User: What chemical problem does this site on the mycobacterial DUF732 domain-containing protein pose for a nanobody?

The target sequence is: MMMKIPAAAVLAAAMLSLGLPAPARASCSSLSDSSCTHAELTYLQILQQHGFDVSGKNAGNDIDVGKSTCADSASGGDITPAARNLWQSNNGKITMSQAVIIAQAARVWLCKGG

The starting nanobody is: DVQLVESGGGLVQPGGSLRLSCAASGRTFGGRIMGWFRQAPGKAREFVVAIGYFGHTEDAVSLEGRFTISRDNAKNTVYLQINSLRPEDTAVYYCASRGRGLGLTMENEDAYDYWGQGTLVTVSS

Predicted structure:
Amino acid sequence: MMMKIPAAAVLAAAMLSLGLPAPARASCSSLSDSSCTHAELTYLQILQQHGFDVSGKNAGNDIDVGKSTCADSASGGDITPAARNLWQSNNGKITMSQAVIIAQAARVWLCKGG
Amino acid sequence: DVQLVESGGGLVQPGGSLRLSCAASGRTFGGRIMGWFRQAPGKAREFVVAIGYFGHTEDAVSLEGRFTISRDNAKNTVYLQINSLRPEDTAVYYCASRGRGLGLTMENEDAYDYWGQGTLVTVSS
């Protein structure tokens, strides 16, 4: 019996466990973009359900911003530091409730290889 | 010390290429969006290109993809590769840093709160 494992999947897993950056790929640009991972699509769908603009370049920026909150949420179950830092960075353009939604969604789906 | 320091400017020929660097600190770099702006003599400063901490980029459509940004997060450094240089690219190029923003494109100059002194790029015949 032969097991076939795609080389790309093995390489990506090895790079993540060694702390190396993932291989370059096309940017996730919309909910219908075939280059988006399941985790990225789920994150964007949660944001869209809460009224955030996930269209066009906003999708890529929203993912990048979400990932940037991961360091602030790494200390355990309290999301407040990550949400507060995001809220403060947006100069009143989002509410604290919206910042919590983003930080929570990112922690579940974008942080730690979700 | 929270400075952005550009380098790599100089005199180049039309059609040439140039790579600018921007040295940042942890306060101006980590988790932040980094951008390049330019100001030609007698003109308003304009957006060139920006990059998020995890690699999302936005560029000015009018520059036709001739400007490529990259970042090295381990070295707190941002780069601007300028290809196919034209005389109208002559300007002071500024590195800038901004906080994380949602619902805004990266080109919004008013969102950038740290700025370098600039580096001059001169394109001559």
């Amino acid at each position: 019996m032969m097991m076939k494992i795609p080389a790309a999947a093995v390489l990506a897993a090895a790079m993540l466990s060694l702390g190396l950056p993932a291989p370059a790929r096309a940017s996730c640009s919309s909910l219908s973009d075939s280059s988006c991972t399941h985790a990225e699509l789920t994150y964007l769908q949660i944001l869209q359900q809460h009224g955030f603009d996930v269209s066009g370049k906003n999708a890529g920026n929203d993912i990048d911003v979400g990932k940037s909150t991961c360091a602030d949420s790494a200390s355990g179950g309290d999301i407040t530091p990550a949400a507060r830092n995001l809220w403060q960075s947006n100069n009143g353009k989002i509410t604290m409730s919206q910042a919590v939604i983003i930080a929570q969604a990112a922690r579940v789906w974008l942080c730690k290889g979700g | 010390d929270v400075q952005l320091v550009e380098s790599g400017g100089g005199l180049v020929q039309p059609g040439g290429s140039l790579r600018l660097s921007c040295a940042a600190s942890g306060r101006t770099f980590g988790g932040r969006i980094m951008g390049w702006f330019r100001q030609a003599p007698g003109k308003a400063r304009e957006f060139v290109v920006a990059i998020g901490y995890f690699g999302h980029t936005e560029d000015a459509v009018s520059l036709e993809g001739r400007f490529t940004i990259s970042r090295d997060n381990a070295k707190n450094t941002v780069y601007l590769q300028i290809n196919s240089l034209r005389p109208e690219d002559t300007a002071v190029y500024y590195c800038a840093s901004r906080g994380r923003g949602l619902g805004l494109t990266m080109e919004n100059e008013d969102a950038y709160d740290y700025w370098g002194q600039g580096t001059l790029v001169t394109v001559s015949s």

Reply: The site spans helices and loops where charged and polar side chains lie beside hydrophobic ones. A binder must cover the greasy parts while replacing the hydrogen bonds that the polar groups make with water. The starting nanobody approaches mainly through its CDR2 and CDR3 loops.

All structures and binding changes here are computed, not measured in a lab. Numbering is sequential along each chain, without an antibody scheme. Each mutation is in the nanobody, and each mutant is built on and compared with the baseline, the best design so far.

User: Is p.Gly52Val expected to be affinity-enhancing or affinity-reducing?

Reply: Expected to be reducing. Gly52 in CDR2 only grazes target Asp64, yet with valine the model cannot place the nanobody reliably. Binder residues 53 to 56 all hydrogen-bond to Asp64 through their backbone, and a branched side chain may disturb that arrangement.

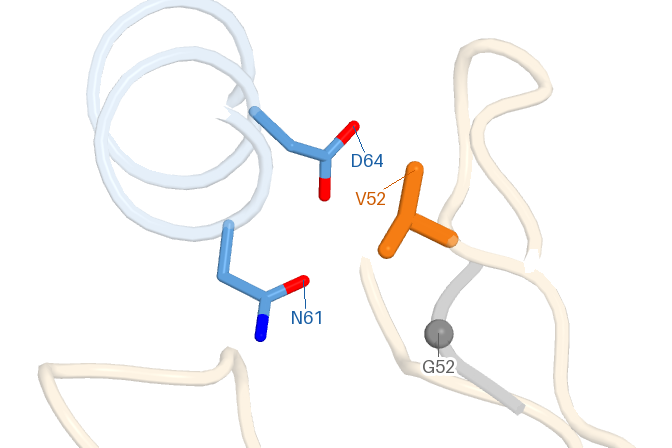
p.Gly52Val near target Asn61 and Asp64, with the old side chain gray, the new one orange and target residues blue. These views use one predicted model apiece and draw its polar contacts as dashes; the discussion ignores those that don't recur across predictions.

User: What is your best estimate of whether p.Gly55Ala/p.Gly103Leu strengthens, weakens or preserves binding?

Reply: Weakens, by this estimate. Gly55 supplies one of the backbone bonds to target Asp64, while Gly103 in CDR3 brushes target Asn58 and Asp62. No dependable complex emerges. Either glycine may allow a turn that other residues resist.

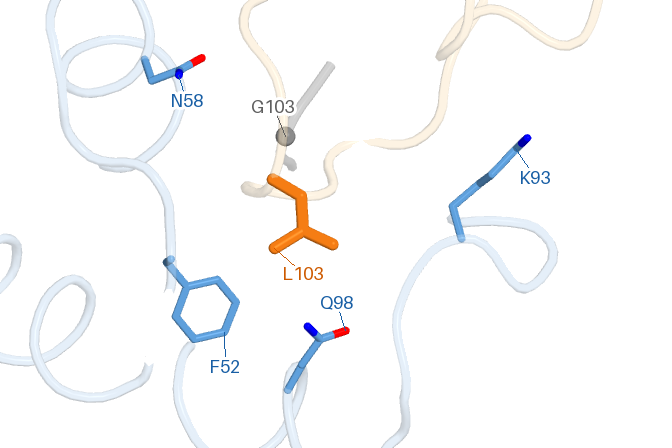
p.Gly103Leu with target Phe52, Asn58, Lys93 and Gln98.

User: Is p.Gly55Arg/p.Arg100Glu predicted to bind better, worse or the same?

Reply: Worse, in the prediction, with no settled binding mode. Arg100 in CDR3 had a salt bridge to target Asp72 and hydrogen bonds to Ser68. Glutamate would put like charges together, though losing Gly55 could also be responsible.

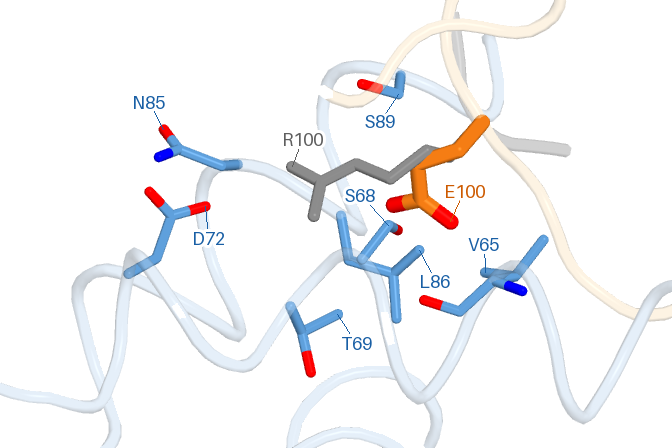
p.Arg100Glu laid onto the earlier design's pose, near target Ser68, Asp72 and Asn85.

User: Would p.Gly31Arg tighten or loosen the modelled grip?

Reply: Tighten it, as modelled, so this becomes the baseline. Gly31 in CDR1 hardly reaches target Ser68. Arginine lies against that serine, bonds to its backbone and forms a salt bridge with target Asp72. Binder Arg100 gives up Asp72 and engages target Asn85, Leu86 and Ser89, so the two arginines appear to cover more surface by sharing the work.

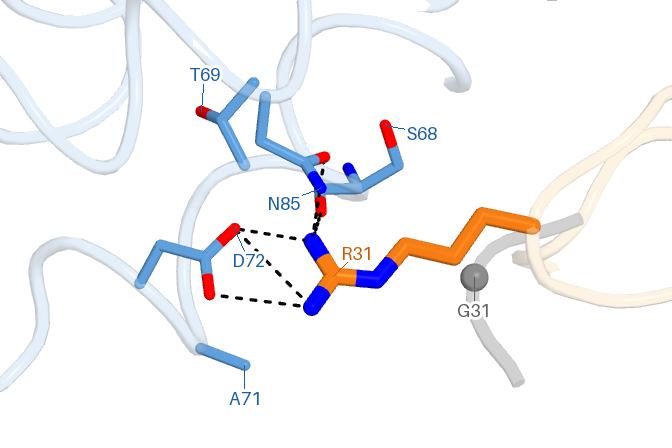
p.Gly31Arg with target Ser68, Asp72 and Asn85.

User: Is p.Arg31His likely to harm binding?

Reply: Yes, it is predicted to be harmful. Histidine still touches target Ser68, but loses the bond to its backbone and offers Asp72 a hydrogen bond in place of a salt bridge. Binder Arg100 returns to Asp72, dropping its bonds to Asn85 and Ser89. Histidine is probably too short and too weakly charged for this job.

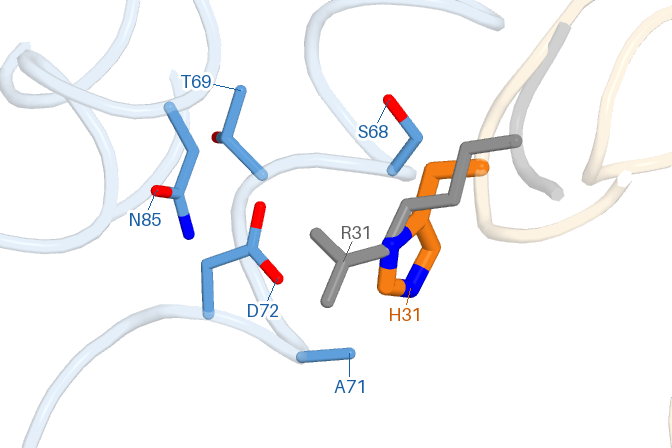
p.Arg31His with target Ser68, Asp72 and Asn85.

User: Is p.Gly52Thr/p.Gly103Ser expected to raise or lower affinity?

Reply: Expected to lower it sharply. In this baseline, Gly103 makes a backbone hydrogen bond to target Asp62, and Gly52 sits at the edge of Asp64. The replacements are small and polar, yet the mutant has no trustworthy placement. Their separate effects cannot be told apart.

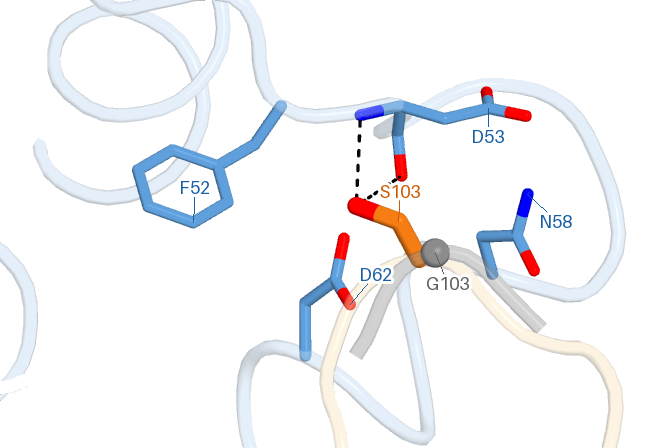
p.Gly103Ser with target Phe52, Asn58 and Asp62.

User: How would you estimate the effect of p.Gly52Ser alone?

Reply: It weakens binding greatly, by this estimate. Even serine leaves the docking uncertain. Glycine's faint contact with target Asp64 cannot explain that, so the loop probably needs either the empty space or a backbone conformation that favors glycine.

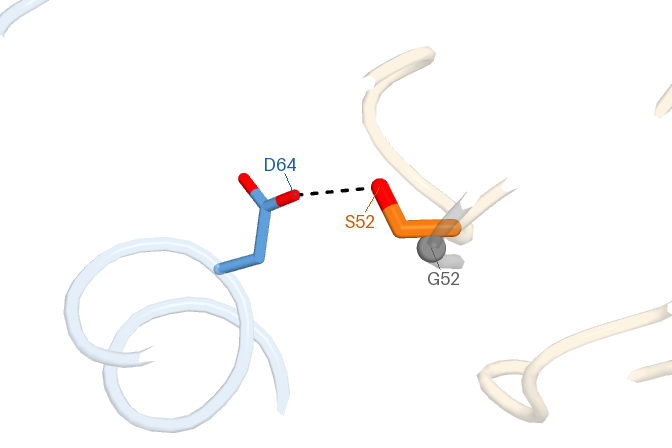
p.Gly52Ser beside target Asp64.

User: How does p.His56Tyr/p.Met106Leu compare with the baseline?

Reply: It is predicted to bind better, and both mutations carry forward. Tyr56 in CDR2 covers target Gly60, Asn61 and Asp64 as histidine did, but trades a hydrogen bond to the Asn61 backbone for one to the Lys57 backbone, plausibly through its longer reach. Leu106 in CDR3 rests against Asn61 just as methionine did. Neither mutation can be credited alone.

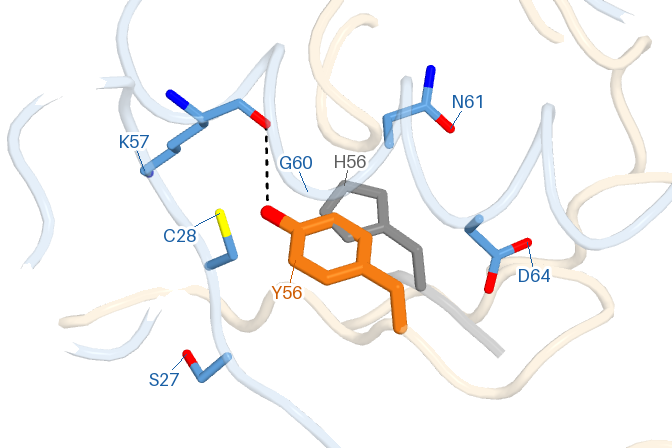
p.His56Tyr with target Lys57, Gly60, Asn61 and Asp64.

User: Would p.Arg31Lys/p.Gly52His make the computed grip tighter or looser?

Reply: Much looser, as computed, with no credible complex. Lysine keeps the charge that Arg31 offers target Asp72, though it has fewer donors for also holding the Ser68 backbone. Histidine adds a ring at sensitive position 52, so this says little about lysine itself.

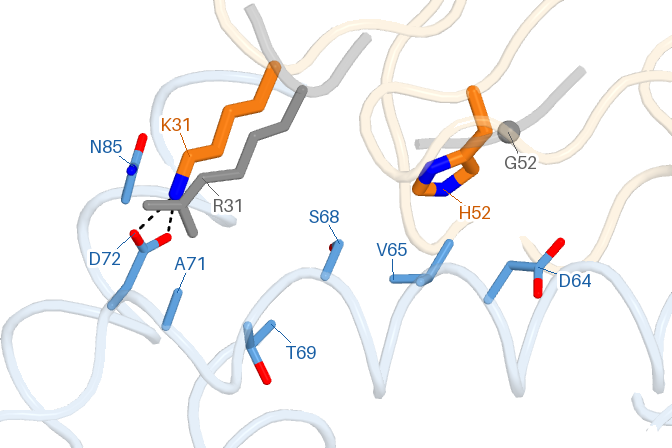
p.Arg31Lys/p.Gly52His with target Asp64, Ser68 and Asp72.

User: Is p.Leu102Ile/p.Leu104Thr likely to be harmful?

Reply: No, the prediction is beneficial, and this is the new baseline. Binder Ile102 keeps leucine's contacts with the target's Phe52, Asp62, Val65 and Ile102, and adds Ile94 in this largely hydrophobic patch. Leu104 made only glancing contacts, whereas Thr104 bonds through its backbone to target Asn58 and Asn61. Binder Gly103 and Thr105 gain backbone bonds too, suggesting that the pair seats CDR3 better.

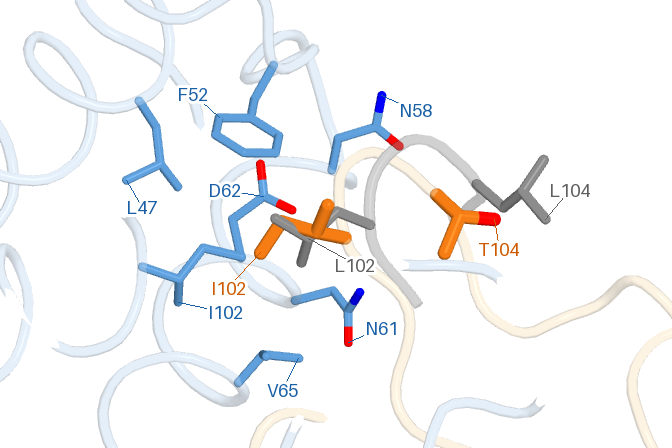
p.Leu102Ile/p.Leu104Thr with target Phe52, Asn58, Asn61, Asp62 and Val65.

User: Is p.Phe54Trp/p.Asp59Glu expected to enhance or reduce affinity?

Reply: Expected to do neither, so the baseline stays. Tryptophan keeps phenylalanine's backbone bond to target Asp64 and its contacts with Lys67 and Ser68, adding a hydrogen bond to the Lys67 backbone. Asp59 scarcely meets target Lys57, and glutamate finds no lasting partner.

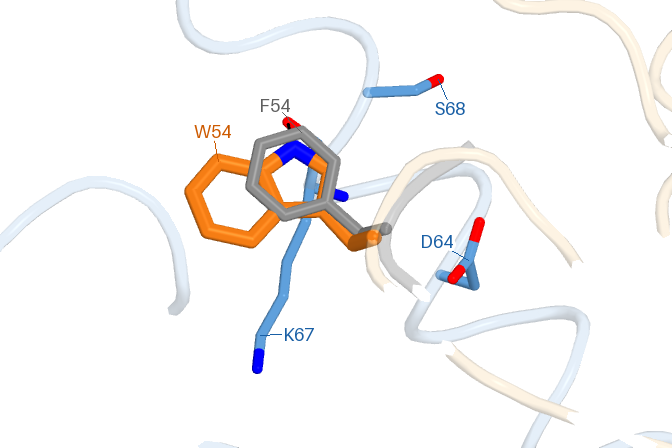
p.Phe54Trp with target Asp64, Lys67 and Ser68.

User: By your estimate, does p.Phe54Tyr/p.Arg100Lys strengthen, weaken or preserve binding?

Reply: It weakens it greatly, by this estimate. Arg100 hydrogen-bonds to target Ser68, Asn85 and Ser89. Lysine loses all those bonds and gains only a backbone bond to Asn90, probably because one amine cannot replace a broad guanidinium group. Tyr54 also loses contact with target Ser68, and binder Arg31 its bond there, so the blame may be shared.

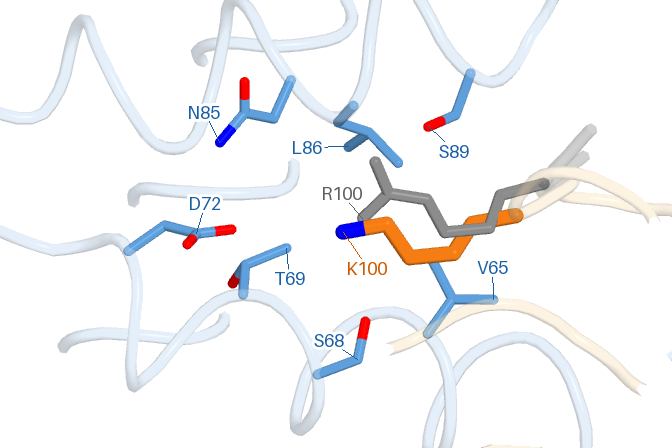
p.Arg100Lys with target Ser68, Asn85, Leu86 and Ser89.

User: Is p.Gly52Leu/p.Leu106Gly better, worse or the same for predicted binding?

Reply: Far worse, according to the model, which finds no convincing fit. Glycine at 106 removes the side chain covering target Asn61, while leucine adds bulk at 52, near target Asp64. Given the earlier single mutants, the latter could be enough.

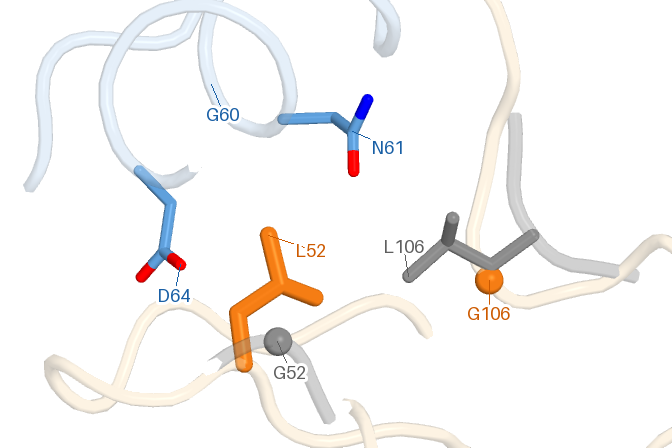
p.Gly52Leu/p.Leu106Gly with target Gly60, Asn61 and Asp64.

User: Would p.Gly52Arg/p.Tyr56Leu tighten or loosen the predicted hold?

Reply: Loosen it considerably, as predicted, leaving the orientation unresolved. Arginine could in principle pair with target Asp64, but the loop seems unable to accommodate it. Leucine also lacks the ring and hydroxyl that Tyr56 presents to target Gly60, Asn61 and Lys57.

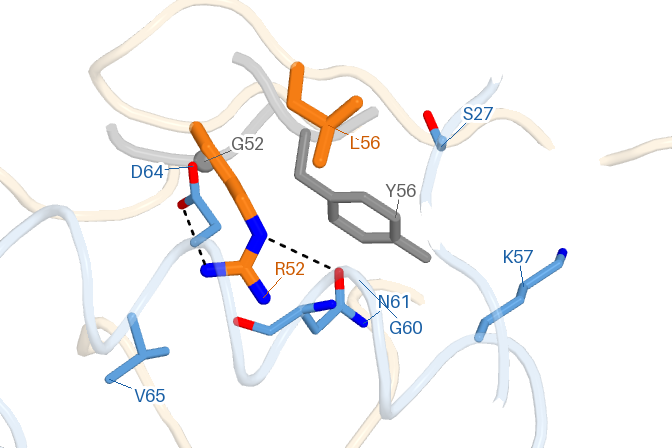
p.Gly52Arg/p.Tyr56Leu with target Lys57, Gly60, Asn61 and Asp64.

User: Is p.Tyr56Phe/p.Arg100Lys likely to hurt binding?

Reply: Yes, it is predicted to be very harmful. Phe56 keeps the ring contacts but loses the hydrogen bond to the target Lys57 backbone. Lys100 reaches target Asp72 and retains a bond to Asn85, yet lets go of Ser68, Leu86 and Ser89. Both Lys100 mutants fare badly, which points toward arginine's network, though neither isolates it.

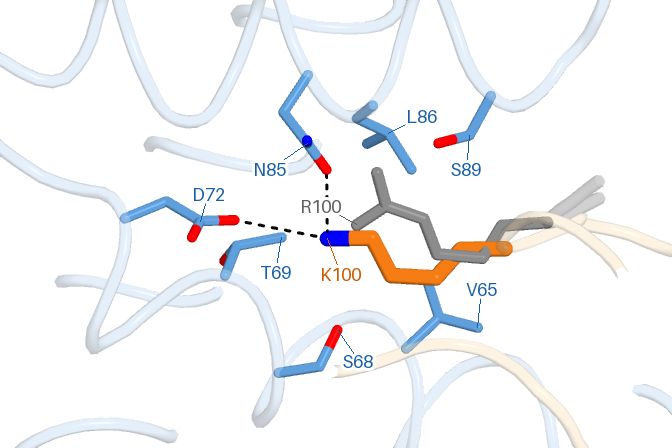
p.Arg100Lys with target Ser68, Asp72, Asn85 and Ser89.

User: Is p.Phe54Trp alone expected to be affinity-enhancing or affinity-reducing?

Reply: Expected to be neither, and it is not retained. Tryptophan again adds a bond to the target Lys67 backbone, and binder Arg100 gains one to Asn90. Extra contacts need not improve a prediction, and a larger ring here seems to offer little.

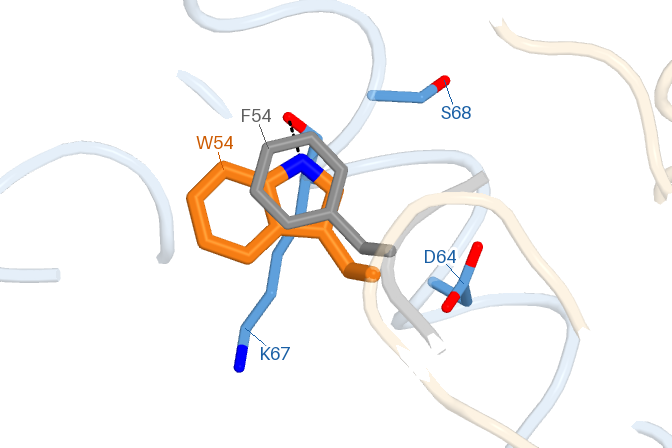
p.Phe54Trp with target Asp64, Lys67 and Ser68.

User: What is your best estimate for p.Phe54Ala/p.Gly101Leu?

Reply: It strengthens binding, by this estimate, and becomes the baseline. Ala54 gives up target Ser68 but keeps the backbone bond to Asp64 and still touches Lys67, so the ring looks dispensable. Leu101 preserves glycine's backbone bond to target Asn61 and adds side-chain contact with Asn90 and Lys93. Binder Arg32 gains a bond to the Ser89 backbone, while Tyr56 loses its bond to Lys57. The added coverage is a plausible cause, but the mutations are not tested separately.

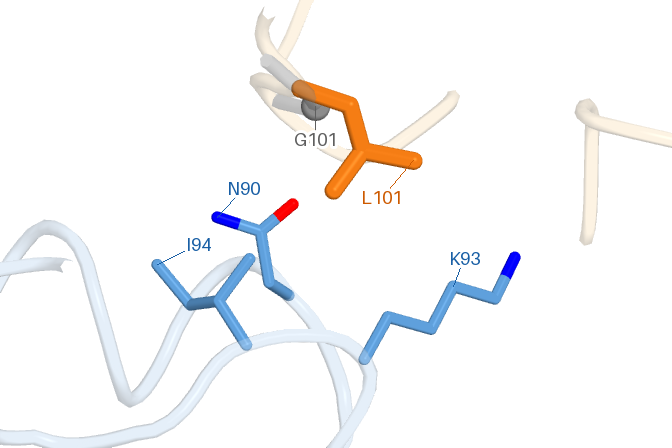
p.Gly101Leu with target Asn90, Lys93 and Ile94.

User: Is p.Gly52Asn/p.Ile102Phe predicted to be better, worse or the same?

Reply: Far worse, in the prediction, and no reliable complex forms. Binder Ile102 nestles among target Leu47, Phe52 and Val65, where phenylalanine might be too large. However, asparagine displaces Gly52 near target Asp64, which could account for the loss by itself.

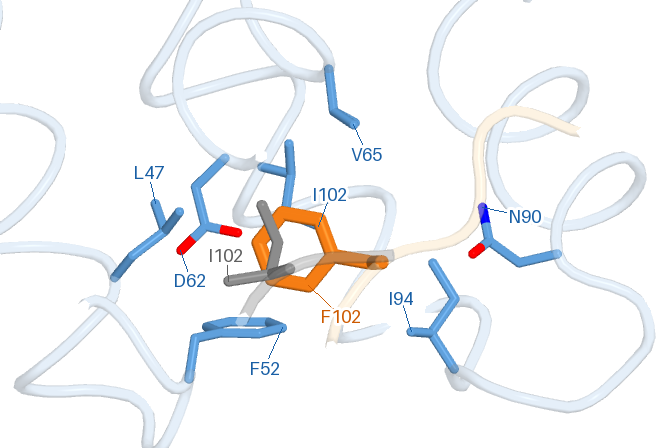
p.Gly52Asn/p.Ile102Phe, showing position 102 among target Leu47, Phe52, Val65 and Ile102.

User: Which design comes out best overall?

Reply: The one carrying p.Gly31Arg/p.Phe54Ala/p.His56Tyr/p.Gly101Leu/p.Leu102Ile/p.Leu104Thr/p.Met106Leu. It is predicted to bind far better than the starting nanobody, with a confidently modelled interface.

Its sequence is: DVQLVESGGGLVQPGGSLRLSCAASGRTFGRRIMGWFRQAPGKAREFVVAIGYAGYTEDAVSLEGRFTISRDNAKNTVYLQINSLRPEDTAVYYCASRGRLIGTTLENEDAYDYWGQGTLVTVSS

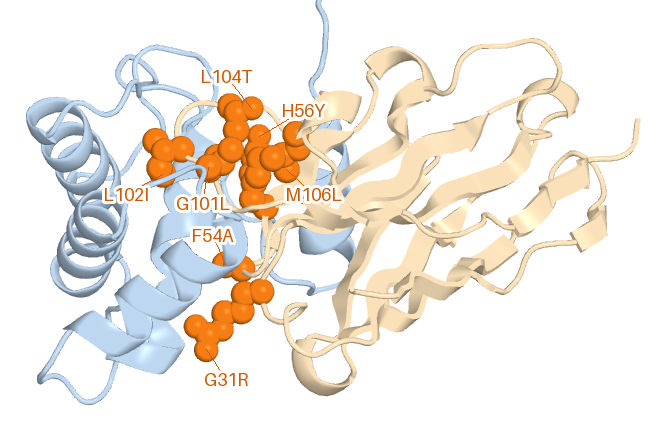
The whole final complex, with the target pale blue, the binder pale orange and side chains that differ from the start as orange spheres.

User: What does this target want from a binder?

Reply: The predictions favor a CDR2 whose backbone, at positions 53 to 56, surrounds target Asp64. That goes with glycine at 52, since every mutant replacing it loses a reliable fit, and probably at 55, though the evidence there comes from double mutants. Position 54 can be small, while tyrosine at 56 covers target Gly60 and Asn61.

They also favor two arginines: one at 31 for target Asp72 and the Ser68 backbone, and one at 100 for target Ser68, Asn85 and Ser89. In CDR3, aliphatic side chains suit positions 101, 102 and 106, with 102 reaching the hydrophobic patch around target Phe52 and Val65. Gly103 and Thr104 supply backbone bonds to target Asn58, Asn61 and Asp62.

Above all, the predictions argue against any side chain at 52. They also discourage histidine at 31 and, less directly, replacing Arg100 or Gly103, and they show no reward for a larger ring at 54.